# Designing a minibinder against a bacterial deacetylase

The target is UDP-3-O-[3-hydroxymyristoyl] N-acetylglucosamine deacetylase from Planctomycetota, or possibly one domain of it. Its site consists of an N-terminal strand and a neighboring helix bearing leucines and arginines.

Target sequence: MSWVEASPPRFAGLSVEYELDYGAGPIGRQTLAIRVGPESYRTELAAARTFISLEDAGRLRSAGLALGVTFDELLVFDDRGPVGNTLRWPDECVRHKVLDLVGDLTLVGRPVHAHVRACRSGHRLNAALASRLVATSGRRASA

The starting binder, 88 residues long: MARRRDRKYDIEVEYYRDGNGFYIIVALYINDDGDWVVRVFEFDDFDDVTLAKLIAFFSEYLPDRDAEIRERAIEIARAIFEEIRRSR

A model of the two together, with the target as the first chain:
Amino acid sequence: MSWVEASPPRFAGLSVEYELDYGAGPIGRQTLAIRVGPESYRTELAAARTFISLEDAGRLRSAGLALGVTFDELLVFDDRGPVGNTLRWPDECVRHKVLDLVGDLTLVGRPVHAHVRACRSGHRLNAALASRLVATSGRRASA
Amino acid sequence: MARRRDRKYDIEVEYYRDGNGFYIIVALYINDDGDWVVRVFEFDDFDDVTLAKLIAFFSEYLPDRDAEIRERAIEIARAIFEEIRRSR
């Protein structure tokens, strides 16, 4: 089960706590807690690459998809770790998930002043939270 | 789509489907200071594990000194799950 939540800000602006959990394997369980701002976005999040399994990469290649994609900007993982790449951080995967979440929260259309927690969230779930925050802001100033 | 609201304890629970999954939105307005939490759950099926995780969320935000509010929130969640299971 996946979830994402918002609560009152712990700091001015946006803060995020994220848990990524792939169970056993090289990605495993990764967590990140971060106060999001222009500096931390640039230095801690922006360079985090998206990732897929070697199995998924193989299926895309067999289907004739992604034939022109270089692995310089995509992390591919097998059961031992990244293939043909070096991680920019040991926790690059959870950093990318937070980057996705921050990007999806721009759907609110205004700066987000909240503490956001997430567990294995994706774009659809992040967007659902953003939509609720838009509706709630019209109803209550603190929401 | 189903929505349930308790005005005494300021609890809102909304259930809906979106092509690829089931979603429950829970909004709690916890005290007079404007404290609040909104959580969106995404899940594949209405099973006892999913219900248990929703109940754990209420226990996290509504500790023993707010037991009446927590019991009401759990009651609302069970009612939604039962309604959906009957309609399957």
């Amino acid at each position: 089960m996946s979830w994402v939540e918002a609560s009152p800000p712990r700091f001015a602006g946006l803060s995020v706590e994220y848990e990524l959990d792939y169970g056993a394997g090289p990605i495993g369980r990764q967590t990140l807690a971060i106060r999001v701002g222009p500096e931390s976005y640039r230095t801690e999040l922006a360079a985090a690459r998206t990732f897929i399994s070697l199995e998924d990469a193989g299926r895309l290649r067999s289907a004739g998809l992604a034939l022109g994609v270089t692995f310089d900007e995509l992390l591919v993982f097998d059961d031992r770790g990244p293939v043909g790449n070096t991680l920019r951080w040991p926790d690059e995967c959870v950093r990318h998930k937070v980057l996705d979440l921050v990007g999806d929260l721009t759907l609110v259309g205004r700066p987000v002043h909240a503490h956001v927690r997430a567990c294995r969230s994706g774009h659809r779930l992040n967007a659902a939270l953003a939509s609720r925050l838009v509706a709630t802001s019209g109803r209550r100033a603190s929401a | 789509m189903a929505r349930r609201r308790d005005r005494k304890y300021d609890i809102e629970v909304e259930y809906y489907r979106d092509g690829n999954g089931f979603y429950i939105i829970v909004a709690l307005y916890i005290n007079d200071d404007g404290d609040w939490v909104v959580r969106v759950f995404e899940f594949d099926d209405f099973d006892d594990v999913t219900l248990a995780k929703l109940i754990a969320f209420f226990s996290e935000y509504l500790p023993d000194r707010d037991a009446e509010i927590r019991e009401r929130a759990i009651e609302i969640a069970r009612a939604i799950f039962e309604e959906i299971r009957r309609s399957r």

Initially, the binder's fourth strand pairs with the target's N-terminal strand: binder Val38, Val40 and Glu42 form backbone hydrogen bonds with target Ala6, Val4 and Ser2. The binder's second and third strands meet the target helix at Arg124, Leu125 and Arg132. All structures and shifts in binding described here are computed, not measured. Each trial alters the baseline, the best binder so far, and is compared with it.

1. Y29R+V40A makes the modelled interaction much stronger. Binder Tyr29 had contacted target Arg139 and Arg140, whereas Arg29 has no lasting partner. Binder Ala40 keeps the backbone bond to target Val4 but gives up valine's packing against target Leu125, Ala128 and Leu129. Binder Ile30 and Val37 take over from Trp36 at target Pro8 and Ser7. The binder may settle differently, but the contacts do not clearly explain the gain. Both changes enter the baseline.

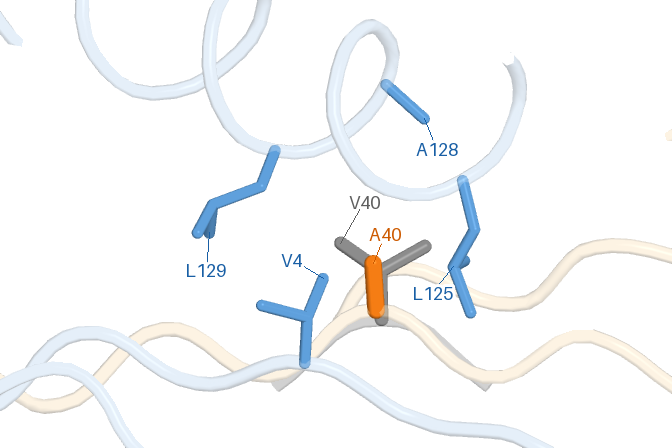
V40A beside target Val4, Leu125, Ala128 and Leu129, with the old side chain gray, the new one orange and target residues blue. Here and below, any dashes link polar atoms that lie close in one sampled model; only those that persist from model to model count as bonds in the text.

2. R39D+Y61H is predicted to be strongly deleterious. Binder Arg39, on the pairing strand, lies against target Trp3 and forms a salt bridge with target Glu5. Aspartate loses both interactions and puts a negative charge beside that glutamate. In the binder's first helix, His61 retains tyrosine's hydrogen bond to target Glu5, so the charge reversal is the likelier cause.

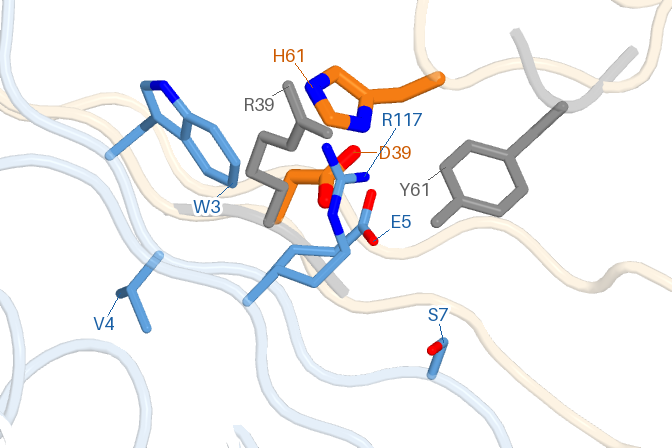
R39D+Y61H with target Trp3, Glu5 and Arg117.

3. With E14A+R39K, predicted binding is reduced. Binder Lys39 preserves the contact with target Trp3 and the salt bridge to target Glu5, while binder Glu14 had only grazed target Arg132. Elsewhere, binder Asp18 loses its salt bridge to target Arg124. The contacts leave the responsible change unclear.

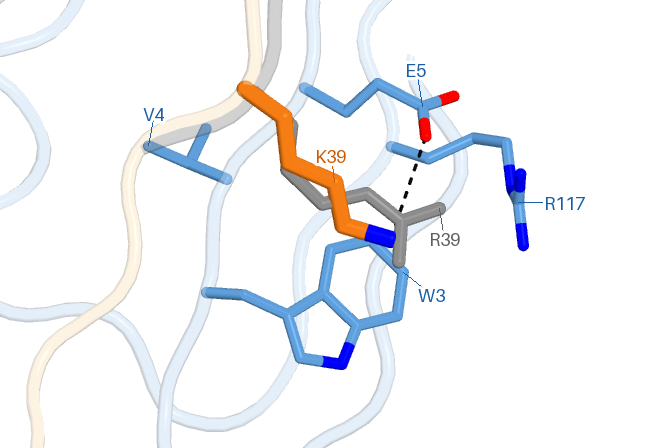
R39K near target Trp3, Glu5 and Arg117.

4. R39T+Y61H is predicted to be harmful. Binder Thr39 hydrogen-bonds to target Glu5, but carries no charge and falls short of target Trp3. Binder His61 reaches that tryptophan and bonds to target Glu5 and Arg117, apparently without making up for the missing arginine.

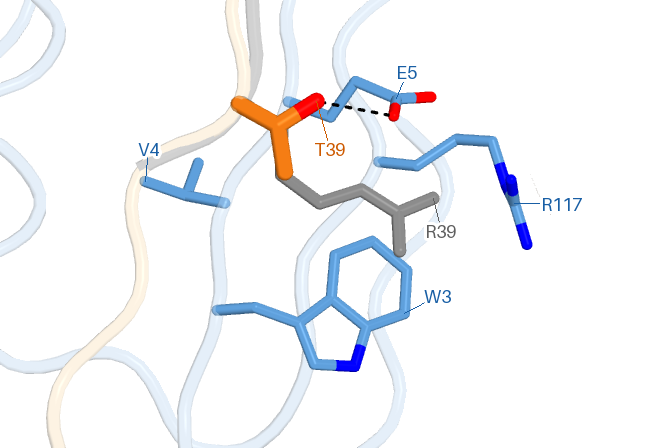
R39T alongside target Trp3, Glu5 and Arg117.

5. After D33Y+V37K, the modelled interaction gets much weaker. Replacing Asp33 in a binder loop removes a backbone hydrogen bond to target Arg140. Binder Lys37 still touches target Glu5 but loses valine's contact with target Ser7. Binder Trp36 replaces Ile30 and Asp35 against target Pro8, suggesting that the loop rearranges unfavorably.

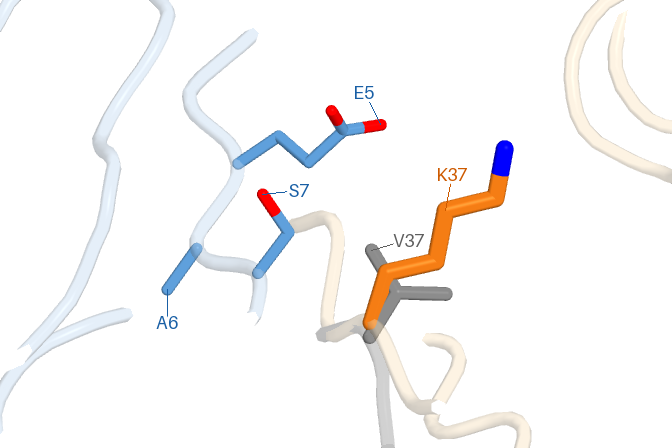
V37K with target Glu5, Ala6 and Ser7.

6. A40I+E42Y leaves predicted binding essentially unchanged. Both positions keep their backbone bonds to the target strand. Binder Ile40 adds packing against target Leu125, Ala128 and Leu129, while binder position 42 loses target Leu125 and binder Val38 loses target Leu129. Gains and losses may cancel, and neither change is kept.

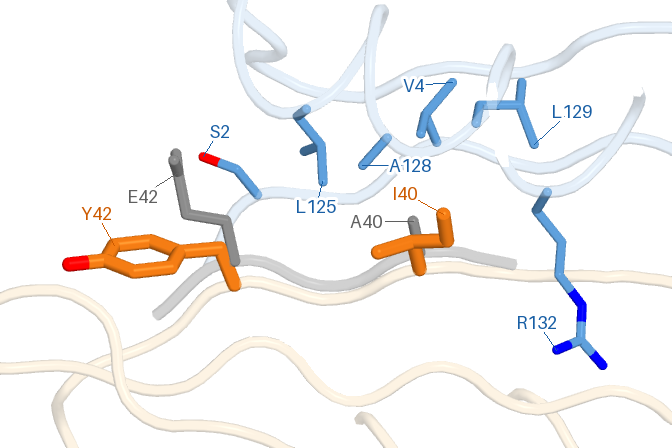
A40I+E42Y among target Ser2, Val4, Leu125, Ala128 and Leu129.

7. D18S+Y61I weakens the modelled interaction. On the binder's second strand, Ser18 offers target Arg124 a hydrogen bond where aspartate made a salt bridge. Binder Ile61, lacking tyrosine's reach and hydroxyl group, loses touch with target Glu5. Either loss could matter.

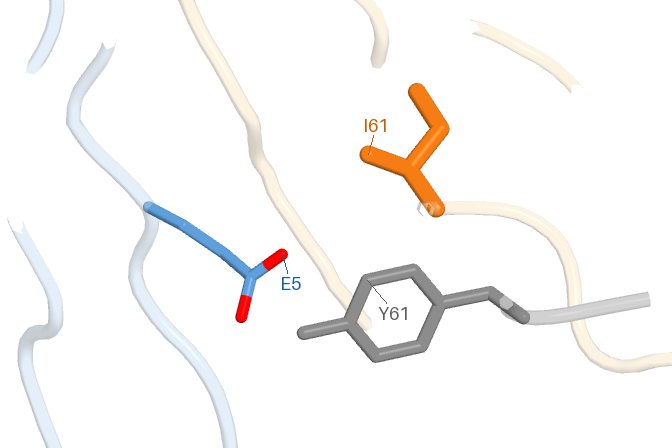
Y61I near target Glu5, with the old binder superimposed on the new pose.

8. Y23E+D35W is predicted to be very harmful. The ring of binder Tyr23, on the third strand, rests against target Arg124 and Leu125. Glutamate pairs with the arginine but leaves the leucine, while binder Trp35 only brushes target Pro8, where aspartate had packed. The new salt bridge seems a poor exchange for the lost packing.

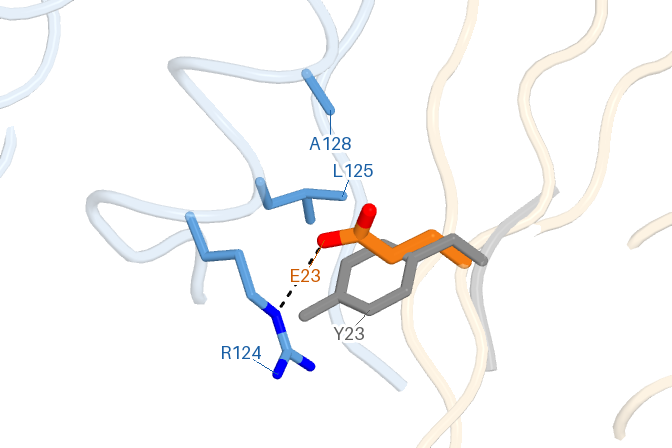
Y23E beside target Arg124, Leu125 and Ala128.

9. With I30N+F43K, predicted binding is sharply reduced. Polar Asn30 in the binder loop loses isoleucine's contact with target Pro8, and binder Asp35 and Val37 part from target Pro8 and Ser7, respectively. Binder Lys43 meets target Met1 as phenylalanine did, making the loop the more plausible source of the loss.

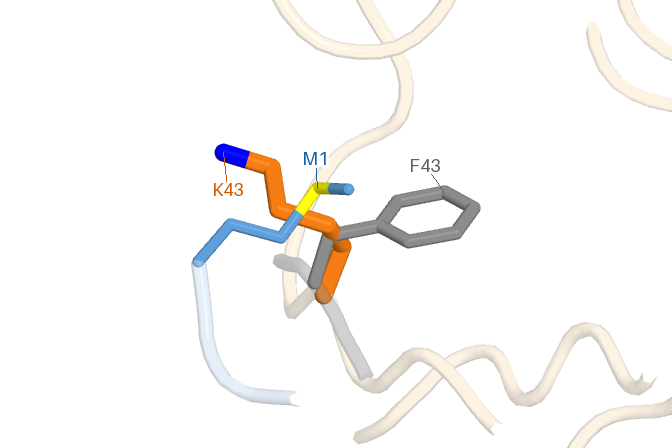
F43K next to target Met1.

10. E12A+A27G is predicted to be deleterious. Binder Glu12, on the second strand, forms salt bridges with target Arg132 and Arg139, which alanine cannot do. Binder Gly27 gives up only a faint contact with target Arg132, although glycine may also loosen the third strand.

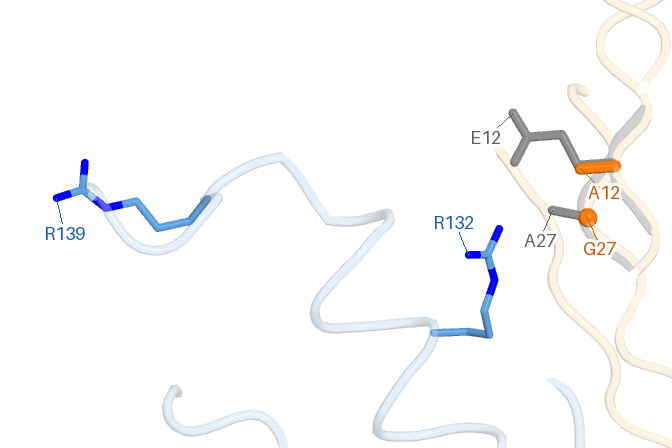
E12A+A27G with target Arg132 and Arg139.

11. Y23R+F57H makes the modelled interaction far weaker. Binder Arg23 loses tyrosine's contact with target Leu125 and brings a positive charge close to target Arg124. His57, in the binder helix, gains packing against target Met1 and Trp3, but repulsion and lost packing at position 23 probably outweigh it.

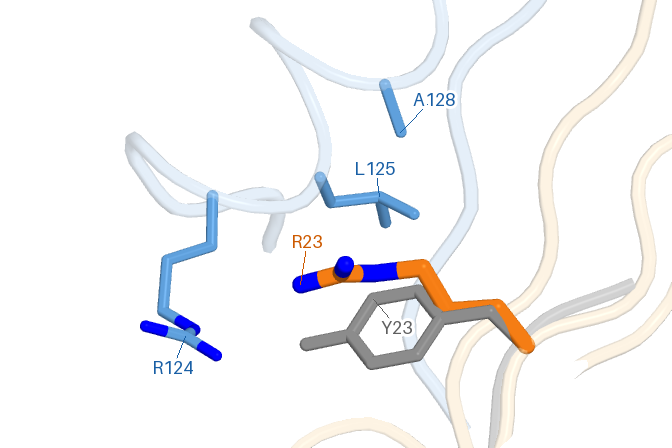
Y23R near target Arg124, Leu125 and Ala128.

12. R39T+K53E reduces predicted binding. Binder Thr39 again forfeits contact with target Trp3 and the salt bridge to target Glu5. In the binder helix, Glu53 lacks lysine's contact with target Met1, and Glu60 loses its salt bridge to target Arg117. The resemblance to trial 4 points toward the threonine without isolating it.

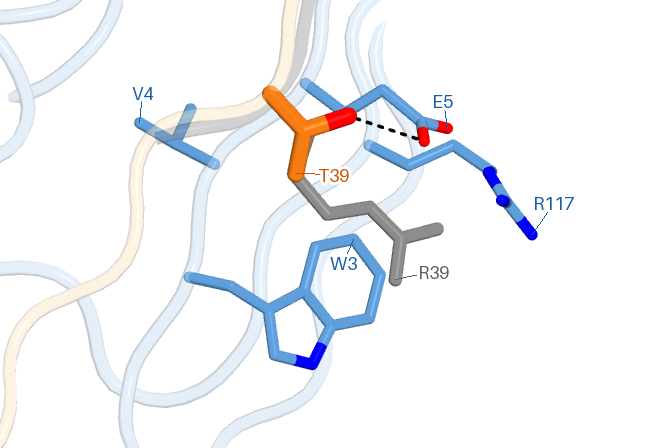
R39T with target Trp3, Glu5 and Arg117.

13. Y23R+A27K is predicted to be highly deleterious. The binder cannot be placed reliably, so its new contacts are unknown. Repulsion is a reasonable guess, since both changes add positive charge to the third strand where it had faced target Arg124 and Arg132.

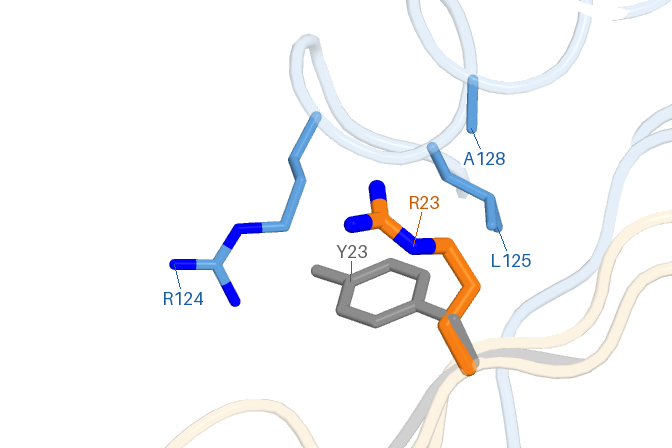
Y23R and target Arg124, Leu125 and Ala128.

14. With F43Q+K53E, predicted binding is improved. Binder Gln43, on the pairing strand, and Glu53, in the helix, both lie against target Met1, as their predecessors did, so the contacts do not explain the gain. An acid may suit the target's amino terminus, although K53E also appeared in trial 12 and cannot be credited alone. Both changes join the baseline.

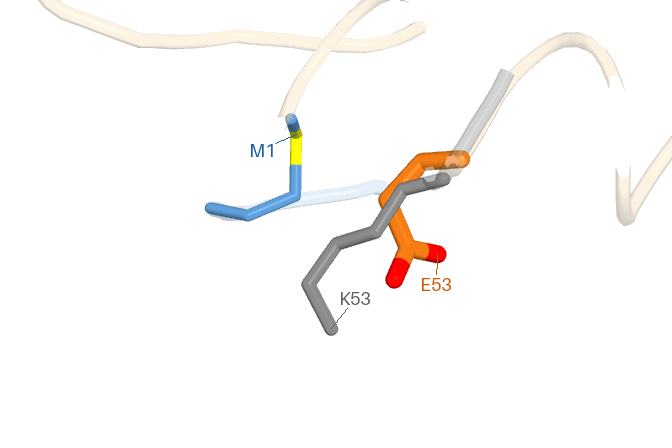
K53E next to target Met1.

15. R39E+E53K greatly weakens the modelled interaction. Like aspartate in trial 2, binder Glu39 loses target Trp3 and confronts target Glu5 with a like charge, the probable main cost. Binder Lys53 still touches target Met1, though it undoes one of the previous trial's changes.

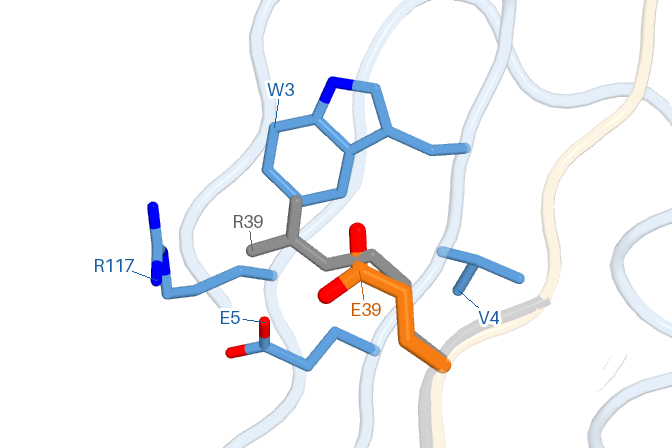
R39E beside target Trp3, Glu5 and Arg117.

16. I25K+A40G is predicted to be severely harmful. Binder Ile25 lies against target Arg132, whereas lysine, perhaps repelled, scarcely reaches it. Binder Gly40 keeps the backbone bond to target Val4 but loses the contact that alanine makes with target Leu129 in this baseline. Glycine may also destabilize the pairing strand.

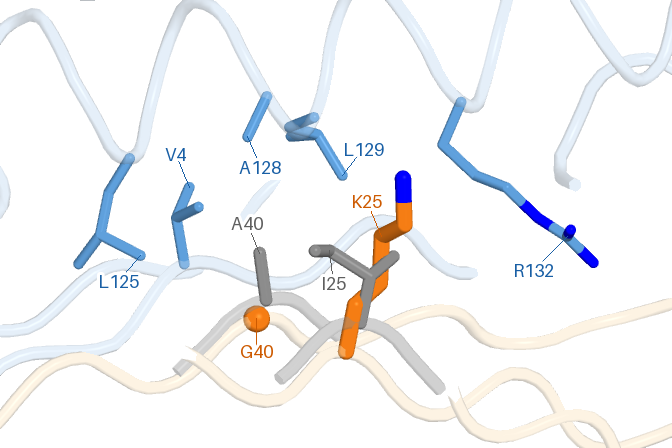
I25K+A40G among target Val4, Ala128, Leu129 and Arg132.

17. After A27P+F41N, predicted binding is greatly reduced. Binder Phe41 spans target Met1 and Trp3, but the smaller, polar asparagine reaches only the methionine. Binder Pro27 sits more closely against target Arg132 than alanine did, yet proline lacks a backbone NH and may distort the sheet.

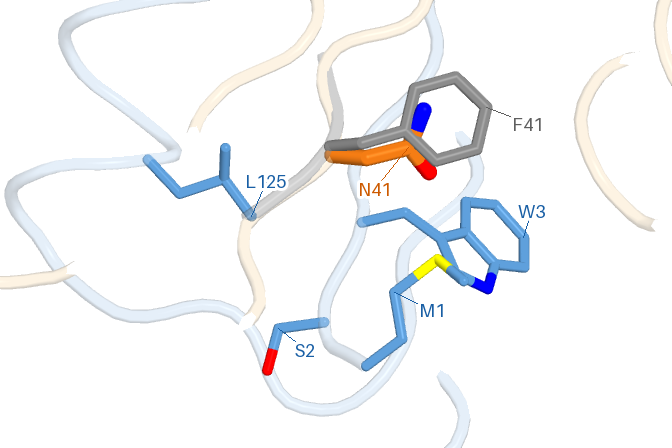
F41N with target Met1, Ser2, Trp3 and Leu125.

18. I30E+E60R makes the modelled interaction weaker. Binder Glu30 loses contact with target Pro8, as asparagine did in trial 9. Binder Arg60 trades glutamate's salt bridge to target Arg117 for packing against it, bringing positive charge near both that residue and target Arg10. Both changes plausibly contribute.

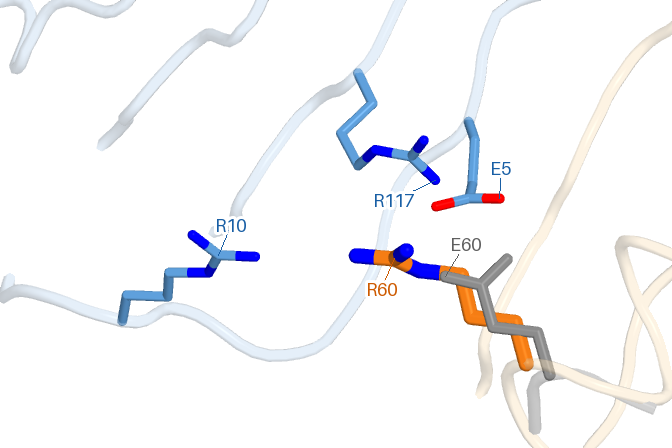
E60R near target Glu5, Arg10 and Arg117.

19. E12K+Q43E is predicted to be deleterious. Binder Lys12 touches target Arg139 but cannot maintain the salt bridge to target Arg132, and binder Glu43 keeps only marginal contact with target Met1. Together with trial 10, this suggests that position 12 prefers an acid.

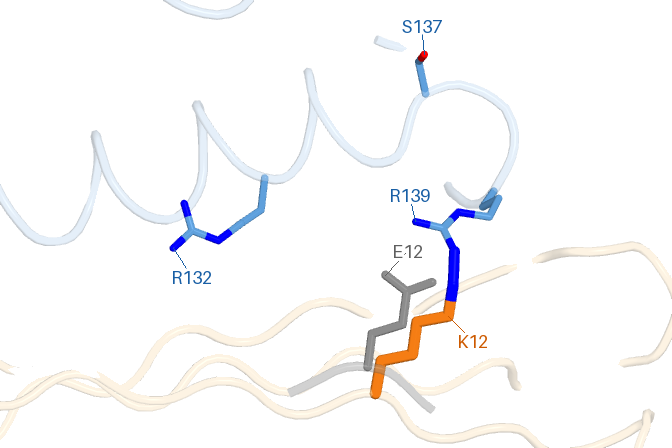
E12K with target Arg132, Ser137 and Arg139.

The best design overall comes from trial 14 and carries Y29R+V40A+F43Q+K53E. Its predicted binding is much stronger than that of the starting binder, and its interface is modelled with confidence.

Final sequence: MARRRDRKYDIEVEYYRDGNGFYIIVALRINDDGDWVVRAFEQDDFDDVTLAELIAFFSEYLPDRDAEIRERAIEIARAIFEEIRRSR

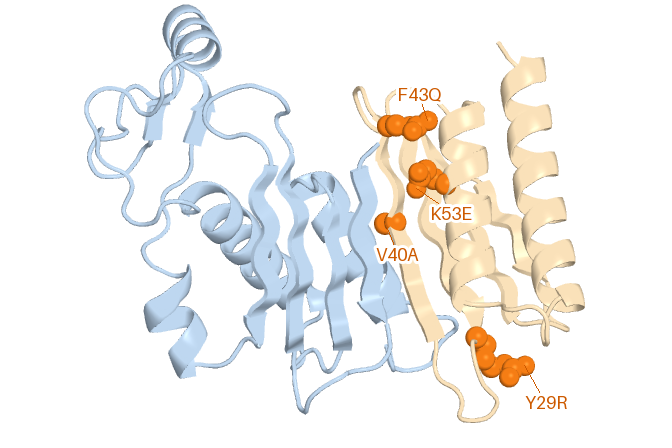
The whole final complex, with the target pale blue, the binder pale orange and side chains that differ from the start as orange spheres.

Because every trial combines two changes, preferences at single positions remain inferences. The predictions favor a binder strand that pairs with target Ser2, Val4 and Ala6 through binder positions 42, 40 and 38. On that strand they favor the long, positive Arg39 against target Trp3 and Glu5, and the aromatic Phe41 over target Met1 and Trp3. Binder position 40 accepts alanine, or isoleucine when accompanied by Tyr42. Binder Arg29 with Ala40, and Gln43 with Glu53, are favored as pairs.

Around this strand, the predictions favor hydrophobic packing by binder Tyr23 at target Arg124 and Leu125, binder Ile25 at target Arg132, and binder Ile30 at target Pro8. Acids at binder positions 12, 18 and 60 complement target Arg132, Arg124 and Arg117, while binder Tyr61 supplies a hydrogen bond to target Glu5. In the binder, the predictions disfavor an acidic or short side chain at 39, positive charge facing the target's arginines at 12, 23, 25, 27 or 60, polar replacements at 30, 37 or 41, and glycine or proline within the contacting strands.